A nanobody against a Brachyspira DUF2442 protein

The target is a DUF2442 domain-containing protein from Brachyspira: MTFHKIKNVKALDNLILEIIFENEEIKYYDIKKLISEHKEFEILNDKTLFNLVKVDVGGYGISWNDDLDISCNTLYYSPS

The starting binder is a nanobody (VHH): DVQLVESGGGLVQAGGSLRLSCAASGFTISGNYMYWGRQAPGKGREWVSDISASGGSTYYASSVKGRFTISRDNAKNTLYLQMNNLKPEDTALYYCVKGGGYSPSDTIEVWGQGTQVTVSS

Co-folded model of the target and the binder:
């Protein structure tokens, strides 16, 4: 059992994220699914905010700000 | 010292409920990614659930989704796992884990010792 730490994240069109994990595995994550489950994430329809996504230090998650973030394991195990 | 201490385990009948607690000391759980894992007898460890550093997003393993709820109380610096409709296959040592967080000082992984949950048929 390991943490699936994130090496890199890239904001793509249509609210899609490209996630590269430390093991070089690449997954695509559709934020629209997250928005449907969590209303707090609706603000990510603002492309300026969506494009600010970054990998947190150590790769344990990605964040847009202190209120909007996703853990590395959530990204790894969620359907793409 | 950075520490996680689990409690709330025990023996419960199938269909019952338990709430596990994980008290954190030496760091604040706010701003850190927090996890529950478990290890059944003779099995490997598996991730059960996680909650993001802000608390804004959660994940559940398919075997527990709809039955388990992860939450935290930042004022009490405590992580919780509410376990409902427990099944014999949920029998395991349950432990909480701190992953990293937003800052360099939050990169240290911390693992609790665990609390035993035993579900009788």
């Amino acid at each position: 059992m390991t943490f699936h730490k994130i090496k890199n994240v890239k904001a793509l069109d249509n609210l899609i994220l490209e996630i590269i994990f430390e093991n070089e595995e690449i997954k695509y994550y559709d934020i629209k699914k997250l928005i449907s489950e969590h209303k707090e994430f609706e603000i990510l329809n603002d492309k300026t905010l969506f494009n600010l996504v970054k990998v947190d230090v150590g790769g344990y998650g990605i964040s847009w700000n202190d209120d909007l973030d996703i853990s590395c394991n959530t990204l790894y195990y969620s359907p793409s | 010292d950075v520490q996680l201490v689990e409690s709330g385990g025990g023996l419960v009948q199938a269909g019952g409920s338990l709430r596990l607690s994980c008290a954190a000391s030496g760091f604040t759980i706010s701003g850190n990614y927090m996890y529950w894992g478990r290890q059944a007898p003779g099995k490997g460890r598996e991730w059960v659930s996680d909650i993001s550093a802000s608390g804004g997003s959660t994940y559940y393993a398919s075997s527990v989704k709809g039955r388990f709820t992860i939450s935290r109380d930042n004022a009490k610096n405590t992580l919780y796992l509410q376990m409902n409709n427990l099944k014999p296959e949920d029998t395991a040592l349950y432990y909480c884990v701190k992953g990293g967080g937003y800052s360099p000082s939050d990169t240290i992984e911390v693992w609790g010792q665990g609390t035993q949950v035993t579900v009788s048929s």

Residues are numbered sequentially along each chain, without an antibody numbering scheme. The site on the target includes an acidic patch (D56, D67, D69), strand residues I70 and S71, neighboring Y60, helical surfaces bearing F41, T74 and Y77, and the N-terminal M1 and F3. The binder sets Y33 of CDR1 against the strands, runs CDR2 from the acidic patch to the helices, and spreads CDR3 between that patch and target F3. Its framework meets the target's N terminus.

All structures and binding outcomes here are computed, and none has been checked by experiment. Each variant is built on the current lead, and its mutation is carried forward only if predicted binding improves.

The predicted effect of D50->L is highly unfavorable for binding. In the starting design, this CDR2 aspartate hydrogen-bonds to target S71 and T74. Leucine is similar in size but cannot accept a bond from either hydroxyl, which may be the problem. The variant cannot be placed reliably on the target, so there are no new contacts to inspect.

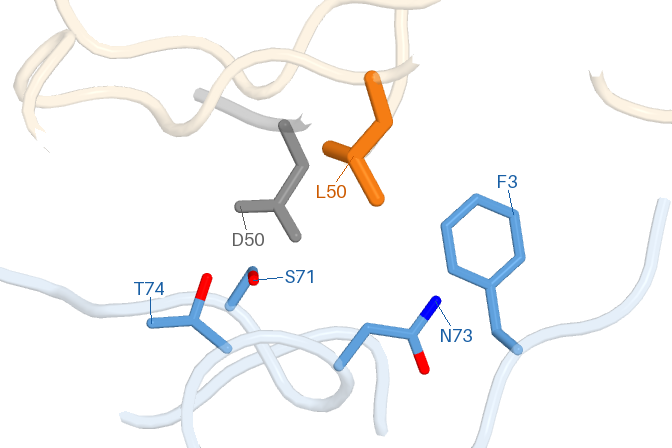
D50->L near target F3, S71, N73 and T74, with the old side chain in gray, the new one in orange and target residues in blue. Only one of the repeated predictions is pictured each time, with dashes for its possible hydrogen bonds; the text goes by what most predictions agree on, which may be fewer bonds.

The A53->K variant is predicted to bind about as well as the current lead, and is not kept. This CDR2 position retains its backbone hydrogen bond to target D69, while lysine adds a salt bridge to target D56 and a hydrogen bond to S63. Binder Y102 meanwhile loses its bond to D69, so gain and loss may cancel.

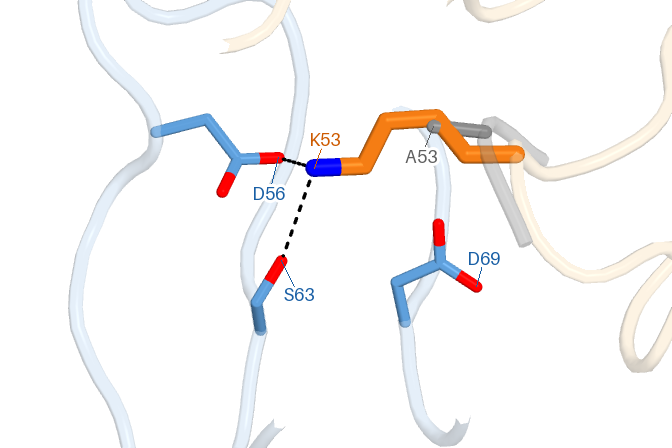
A53->K beside target D56, S63 and D69.

For G99->K, the predicted outcome is a loss of affinity. The CDR3 glycine only grazes target F3 and Y60, whereas lysine rests against both. However, binder W47 loses contacts with target T2 and F3. A long, charged side chain may fit among these rings only by disturbing its neighbors.

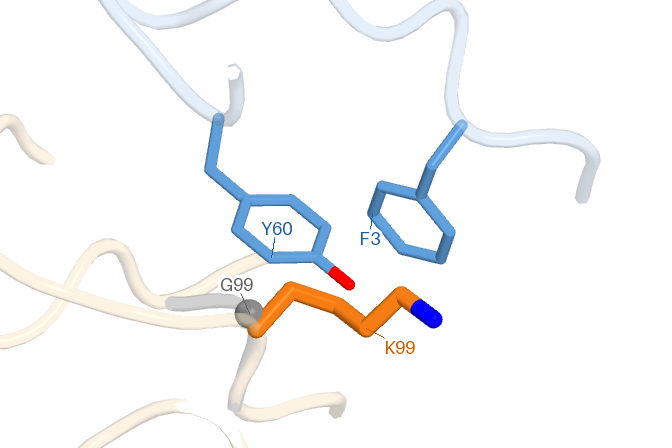
G99->K next to target F3 and Y60.

With Y33->M, modelled binding gets worse. The tyrosine hydrogen-bonds to target D56 and lies across Y60, G61, D69, I70 and S71. Methionine keeps only the contacts with D69 through S71, suggesting that a thin, flexible chain cannot replace a broad ring with a polar tip.

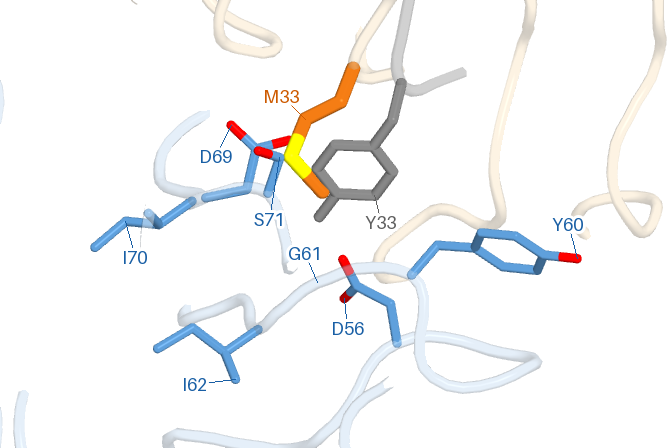
Y33->M against target D56, Y60, G61 and D69 through S71.

S52->H is expected to undermine the interaction. The CDR2 serine hydrogen-bonds to target D69; histidine bonds to that residue's backbone instead and also reaches target I70 and T74. Nearby, binder S54 loses its bond to the target D67 backbone. The larger ring probably unsettles a polar network that suits a small hydroxyl.

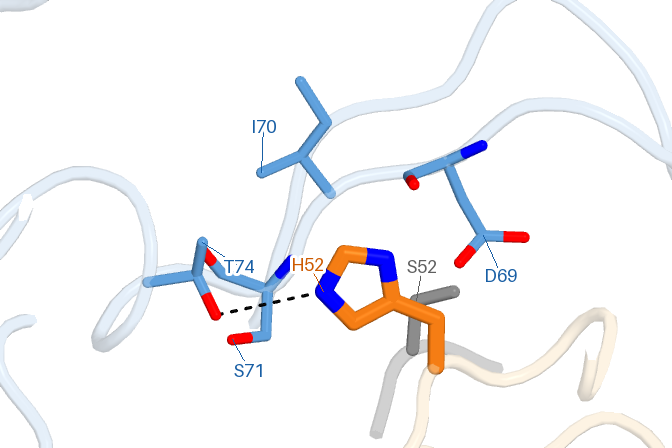
S52->H with target D69, I70, S71 and T74.

If the binder carries Y59->N, it is predicted to bind less strongly. This CDR2 tyrosine leans on target T74 and Y77. Asparagine keeps T74 and finds a hydrogen bond to target S78, but gives up Y77. The new bond apparently does not repay the loss of aromatic surface.

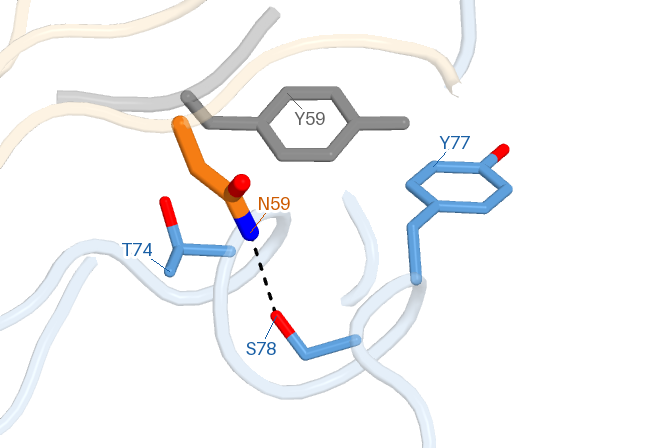
Y59->N near target T74, Y77 and S78.

The computed effect of Y102->K is favorable for binding, and this variant becomes the current lead. The CDR3 tyrosine sits against target D56 and D69 and hydrogen-bonds to the latter. Lysine still touches both, now forming a salt bridge with D69 and a hydrogen bond with target S63. A positive charge between two carboxylates is the likely benefit.

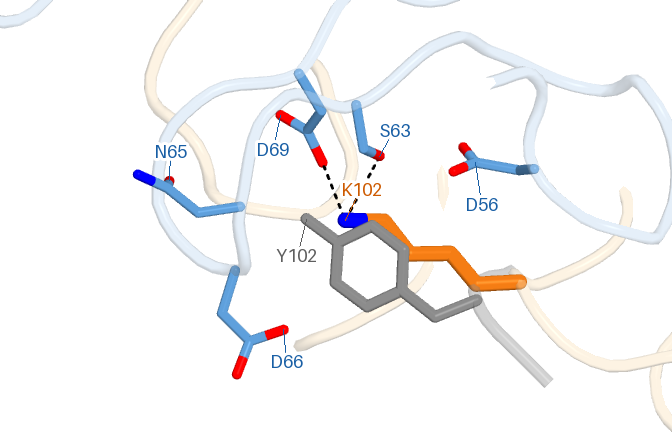
Y102->K among target D56, S63, N65, D66 and D69.

Compared with the current lead, G56->S is predicted to bind better, and it is kept alongside K102. Glycine at this CDR2 position makes little contact. Serine settles against target F41 and L68 and hydrogen-bonds to the D67 backbone and to both backbone and side chain of D69. It seems to extend the loop's polar network while adding little bulk.

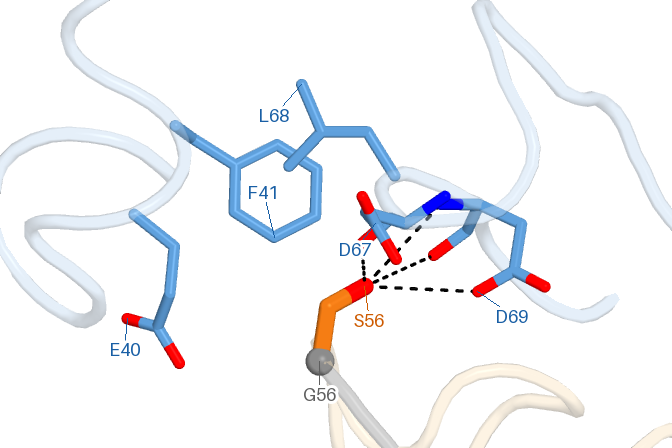
G56->S beside target E40, F41, D67, L68 and D69.

E109->W brings a predicted loss of affinity. The CDR3 glutamate lies against target F3 and Y60 and hydrogen-bonds to Y60. Tryptophan retains only F3, although the backbone of binder T107 picks up a bond to Y60. Even between two aromatic neighbors, a well-placed hydrogen-bond acceptor may be worth more than another ring.

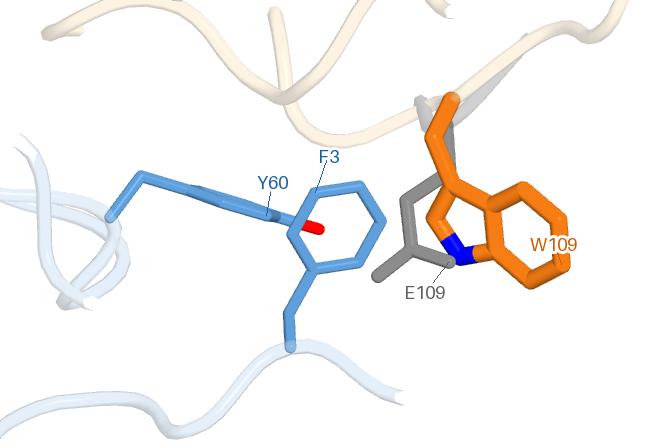
E109->W with target F3 and Y60.

When it comes to G100->I, computed binding gets much worse. Isoleucine turns this CDR3 glycine's marginal contact with target Y60 into real packing, but binder W47 loses target T2 and binder S56 loses target L68. The branched side chain may restrict the loop and shift how the whole binder sits.

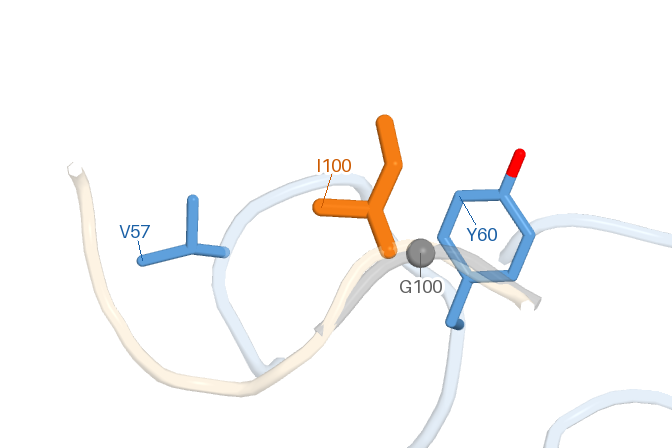
G100->I near target V57 and Y60.

G101->W weakens the modelled interaction. Both glycine and tryptophan merely brush target V57, so the large ring adds almost no interface, and the adjacent binder K102 loses its packing against target D69. Glycine's flexibility may help CDR3 position that lysine.

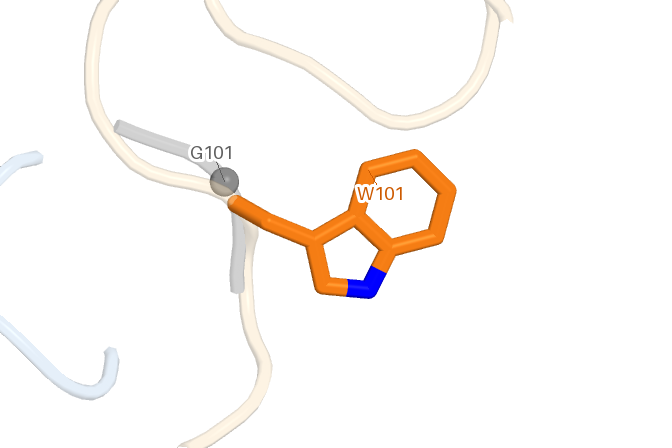
G101->W, with no target residue close enough to draw.

With S54->R, the binder is expected to hold the target less strongly. The CDR2 serine hydrogen-bonds to target D69 and the D67 backbone. Arginine makes salt bridges to target D56 and D69, but also approaches the positive charge of target K54, while binder Y33 loses packing against D69 and I70. Repulsion and crowding could outweigh the new charge pairs.

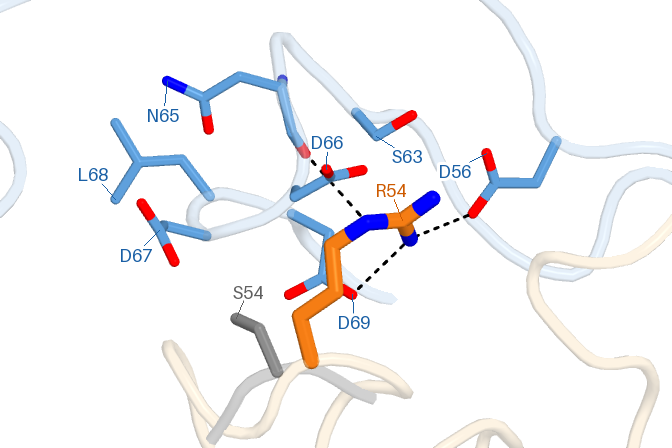
S54->R among target D56, N65, D66, D67 and D69.

The predicted effect of G101->I is strongly unfavorable. Like the glycine it replaces, isoleucine hardly reaches target V57, and farther away binder W47 loses target T2 and F3. Local contacts do not explain so large a drop. Together with the tryptophan result, it suggests that the loop needs a shape that glycine adopts more easily.

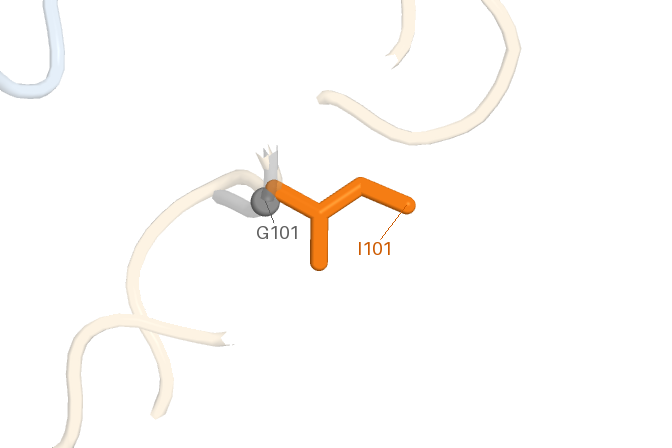
G101->I, with no target residue near enough to appear.

Set against the current lead, Y33->Q is computed to bind far worse. Glutamine touches target Y60 and S71 and bonds to the Y60 backbone, but lacks tyrosine's bond to D56 and its packing on G61, D69 and I70. Both a polar and a nonpolar replacement fall short here, which points to the value of tyrosine's combined ring and hydroxyl.

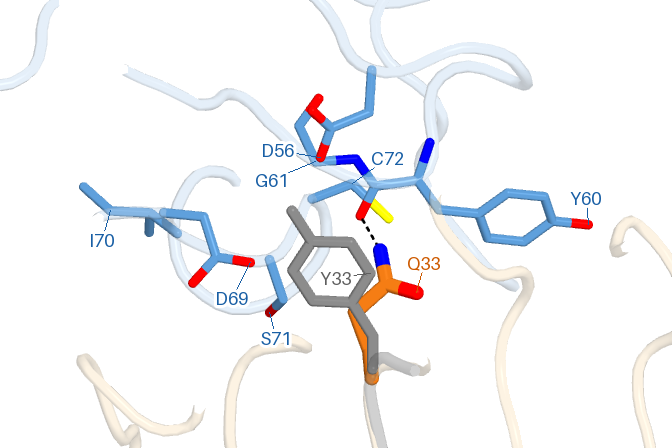
Y33->Q against target D56, Y60, G61 and D69 through S71.

For S54->H, the prediction is a large loss of affinity. Histidine keeps the position's backbone bond to target D69 and reaches target D66, but serine's side-chain bond to D69 and its bond to the D67 backbone disappear. As with arginine, longer reach seems a poor trade for a closely fitted hydroxyl.

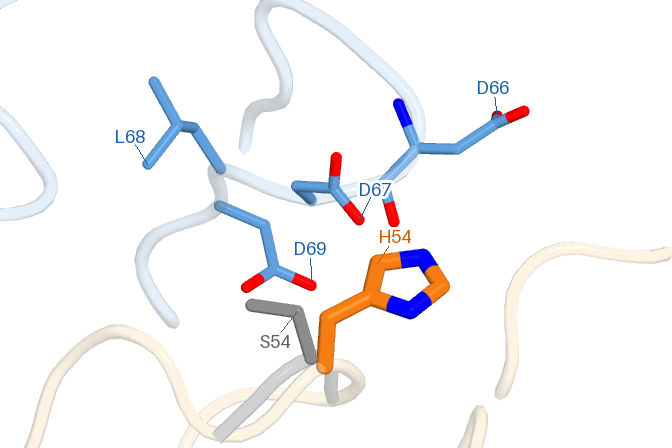
S54->H beside target D66, D67, L68 and D69.

When A53->K is made on the lead containing K102 and S56, predicted binding gets worse. Alanine here scarcely contacts target D69, and lysine again engages target D56, S63 and D69. This time binder K102 loses its contacts with D56 and S63. The two lysines appear to compete for the same partners, which would explain how a previously neutral mutation becomes costly.

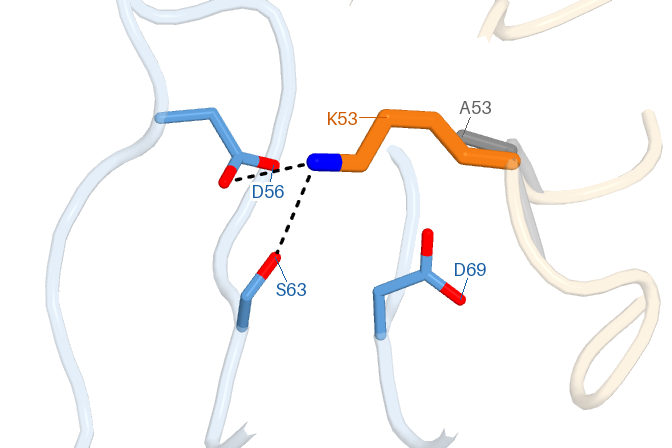
A53->K with target D56, S63 and D69.

Y59->F reinforces the modelled interaction and joins K102 and S56 in the current lead. Where tyrosine rests on target T74 and Y77, phenylalanine nestles among target L34, H38, F41, I70 and T74. Removing the hydroxyl plausibly lets the ring enter this largely nonpolar pocket. The framework adjusts too: binder R45 gains a backbone bond to target M1, while binder W47 lets go of target T2 and F3. Those W47 losses also occur in several poorer variants, so they cannot by themselves signal a bad mutation.

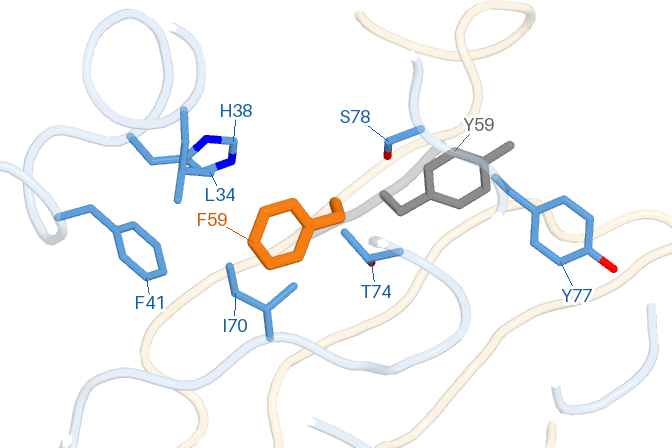
Y59->F among target L34, H38, F41, I70, T74 and Y77.

If G100->Y is added, the binder is predicted to bind less strongly. Tyrosine covers target V57, G58 and Y60, much more than glycine does. Other contacts are exchanged: binder K102 trades a bond to the target D66 backbone for one to S63, and binder R45 loses its bond to target M1. As with isoleucine, extra packing may not compensate for constraining the loop.

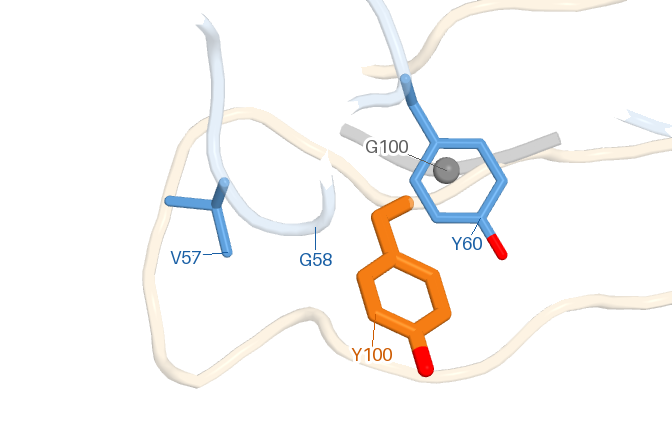
G100->Y near target V57, G58 and Y60.

The computed effect of S56->Y is unfavorable for binding. In the current lead, the serine hydrogen-bonds to the target D67 backbone. Tyrosine gives that up, lying against target E40, F41 and D67 and bonding through its own backbone to target H38. Binder Y35 loses target M1 and S71, suggesting that making room for the ring shifts the wider interface.

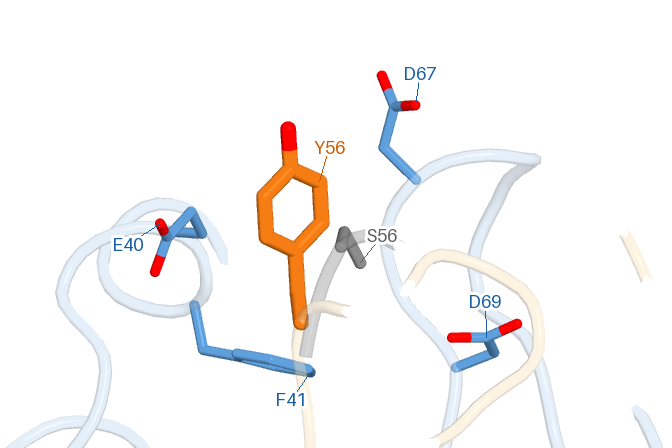
S56->Y beside target E40, F41, D67 and D69.

The best design overall is G56->S/Y59->F/Y102->K, which has a confidently modelled interface and is predicted to bind far better than the start: DVQLVESGGGLVQAGGSLRLSCAASGFTISGNYMYWGRQAPGKGREWVSDISASGSSTFYASSVKGRFTISRDNAKNTLYLQMNNLKPEDTALYYCVKGGGKSPSDTIEVWGQGTQVTVSS

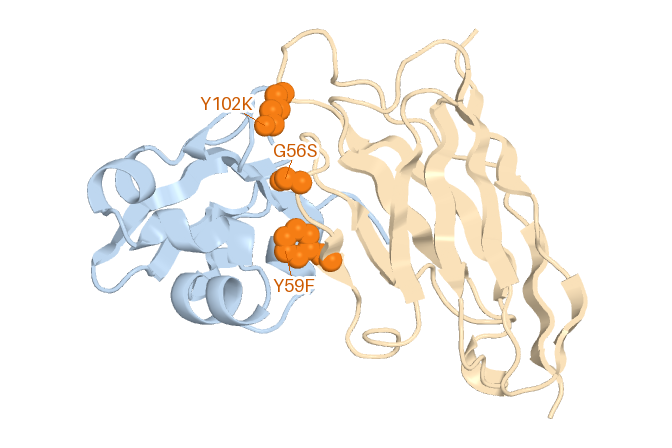
The whole final complex, with the target in pale blue, the binder in pale orange and the side chains changed by G56->S/Y59->F/Y102->K as orange spheres.

The predictions favor a binder anchored by two aromatic residues with different jobs. Y33 spreads over the target's strands and offers a hydroxyl to target D56, while F59 puts a plain ring into the pocket around target L34, F41 and I70. Binder D50 and E109 supply hydrogen-bond acceptors, the first for target S71 and T74 and the second for target Y60. At the acidic patch, the preference is for small serines at binder positions 52, 54 and 56 and a lysine at 102 to pair with target D69.

The same predictions argue against enlarging those serines, crowding K102 with another positive charge at binder position 53 or 54, removing either aromatic anchor, or making D50 or E109 hydrophobic. They also favor leaving the CDR3 glycines at 99 through 101 alone. On this target, a side chain that gains contacts of its own often costs its neighbors theirs, so each mutation has to be judged across the whole interface.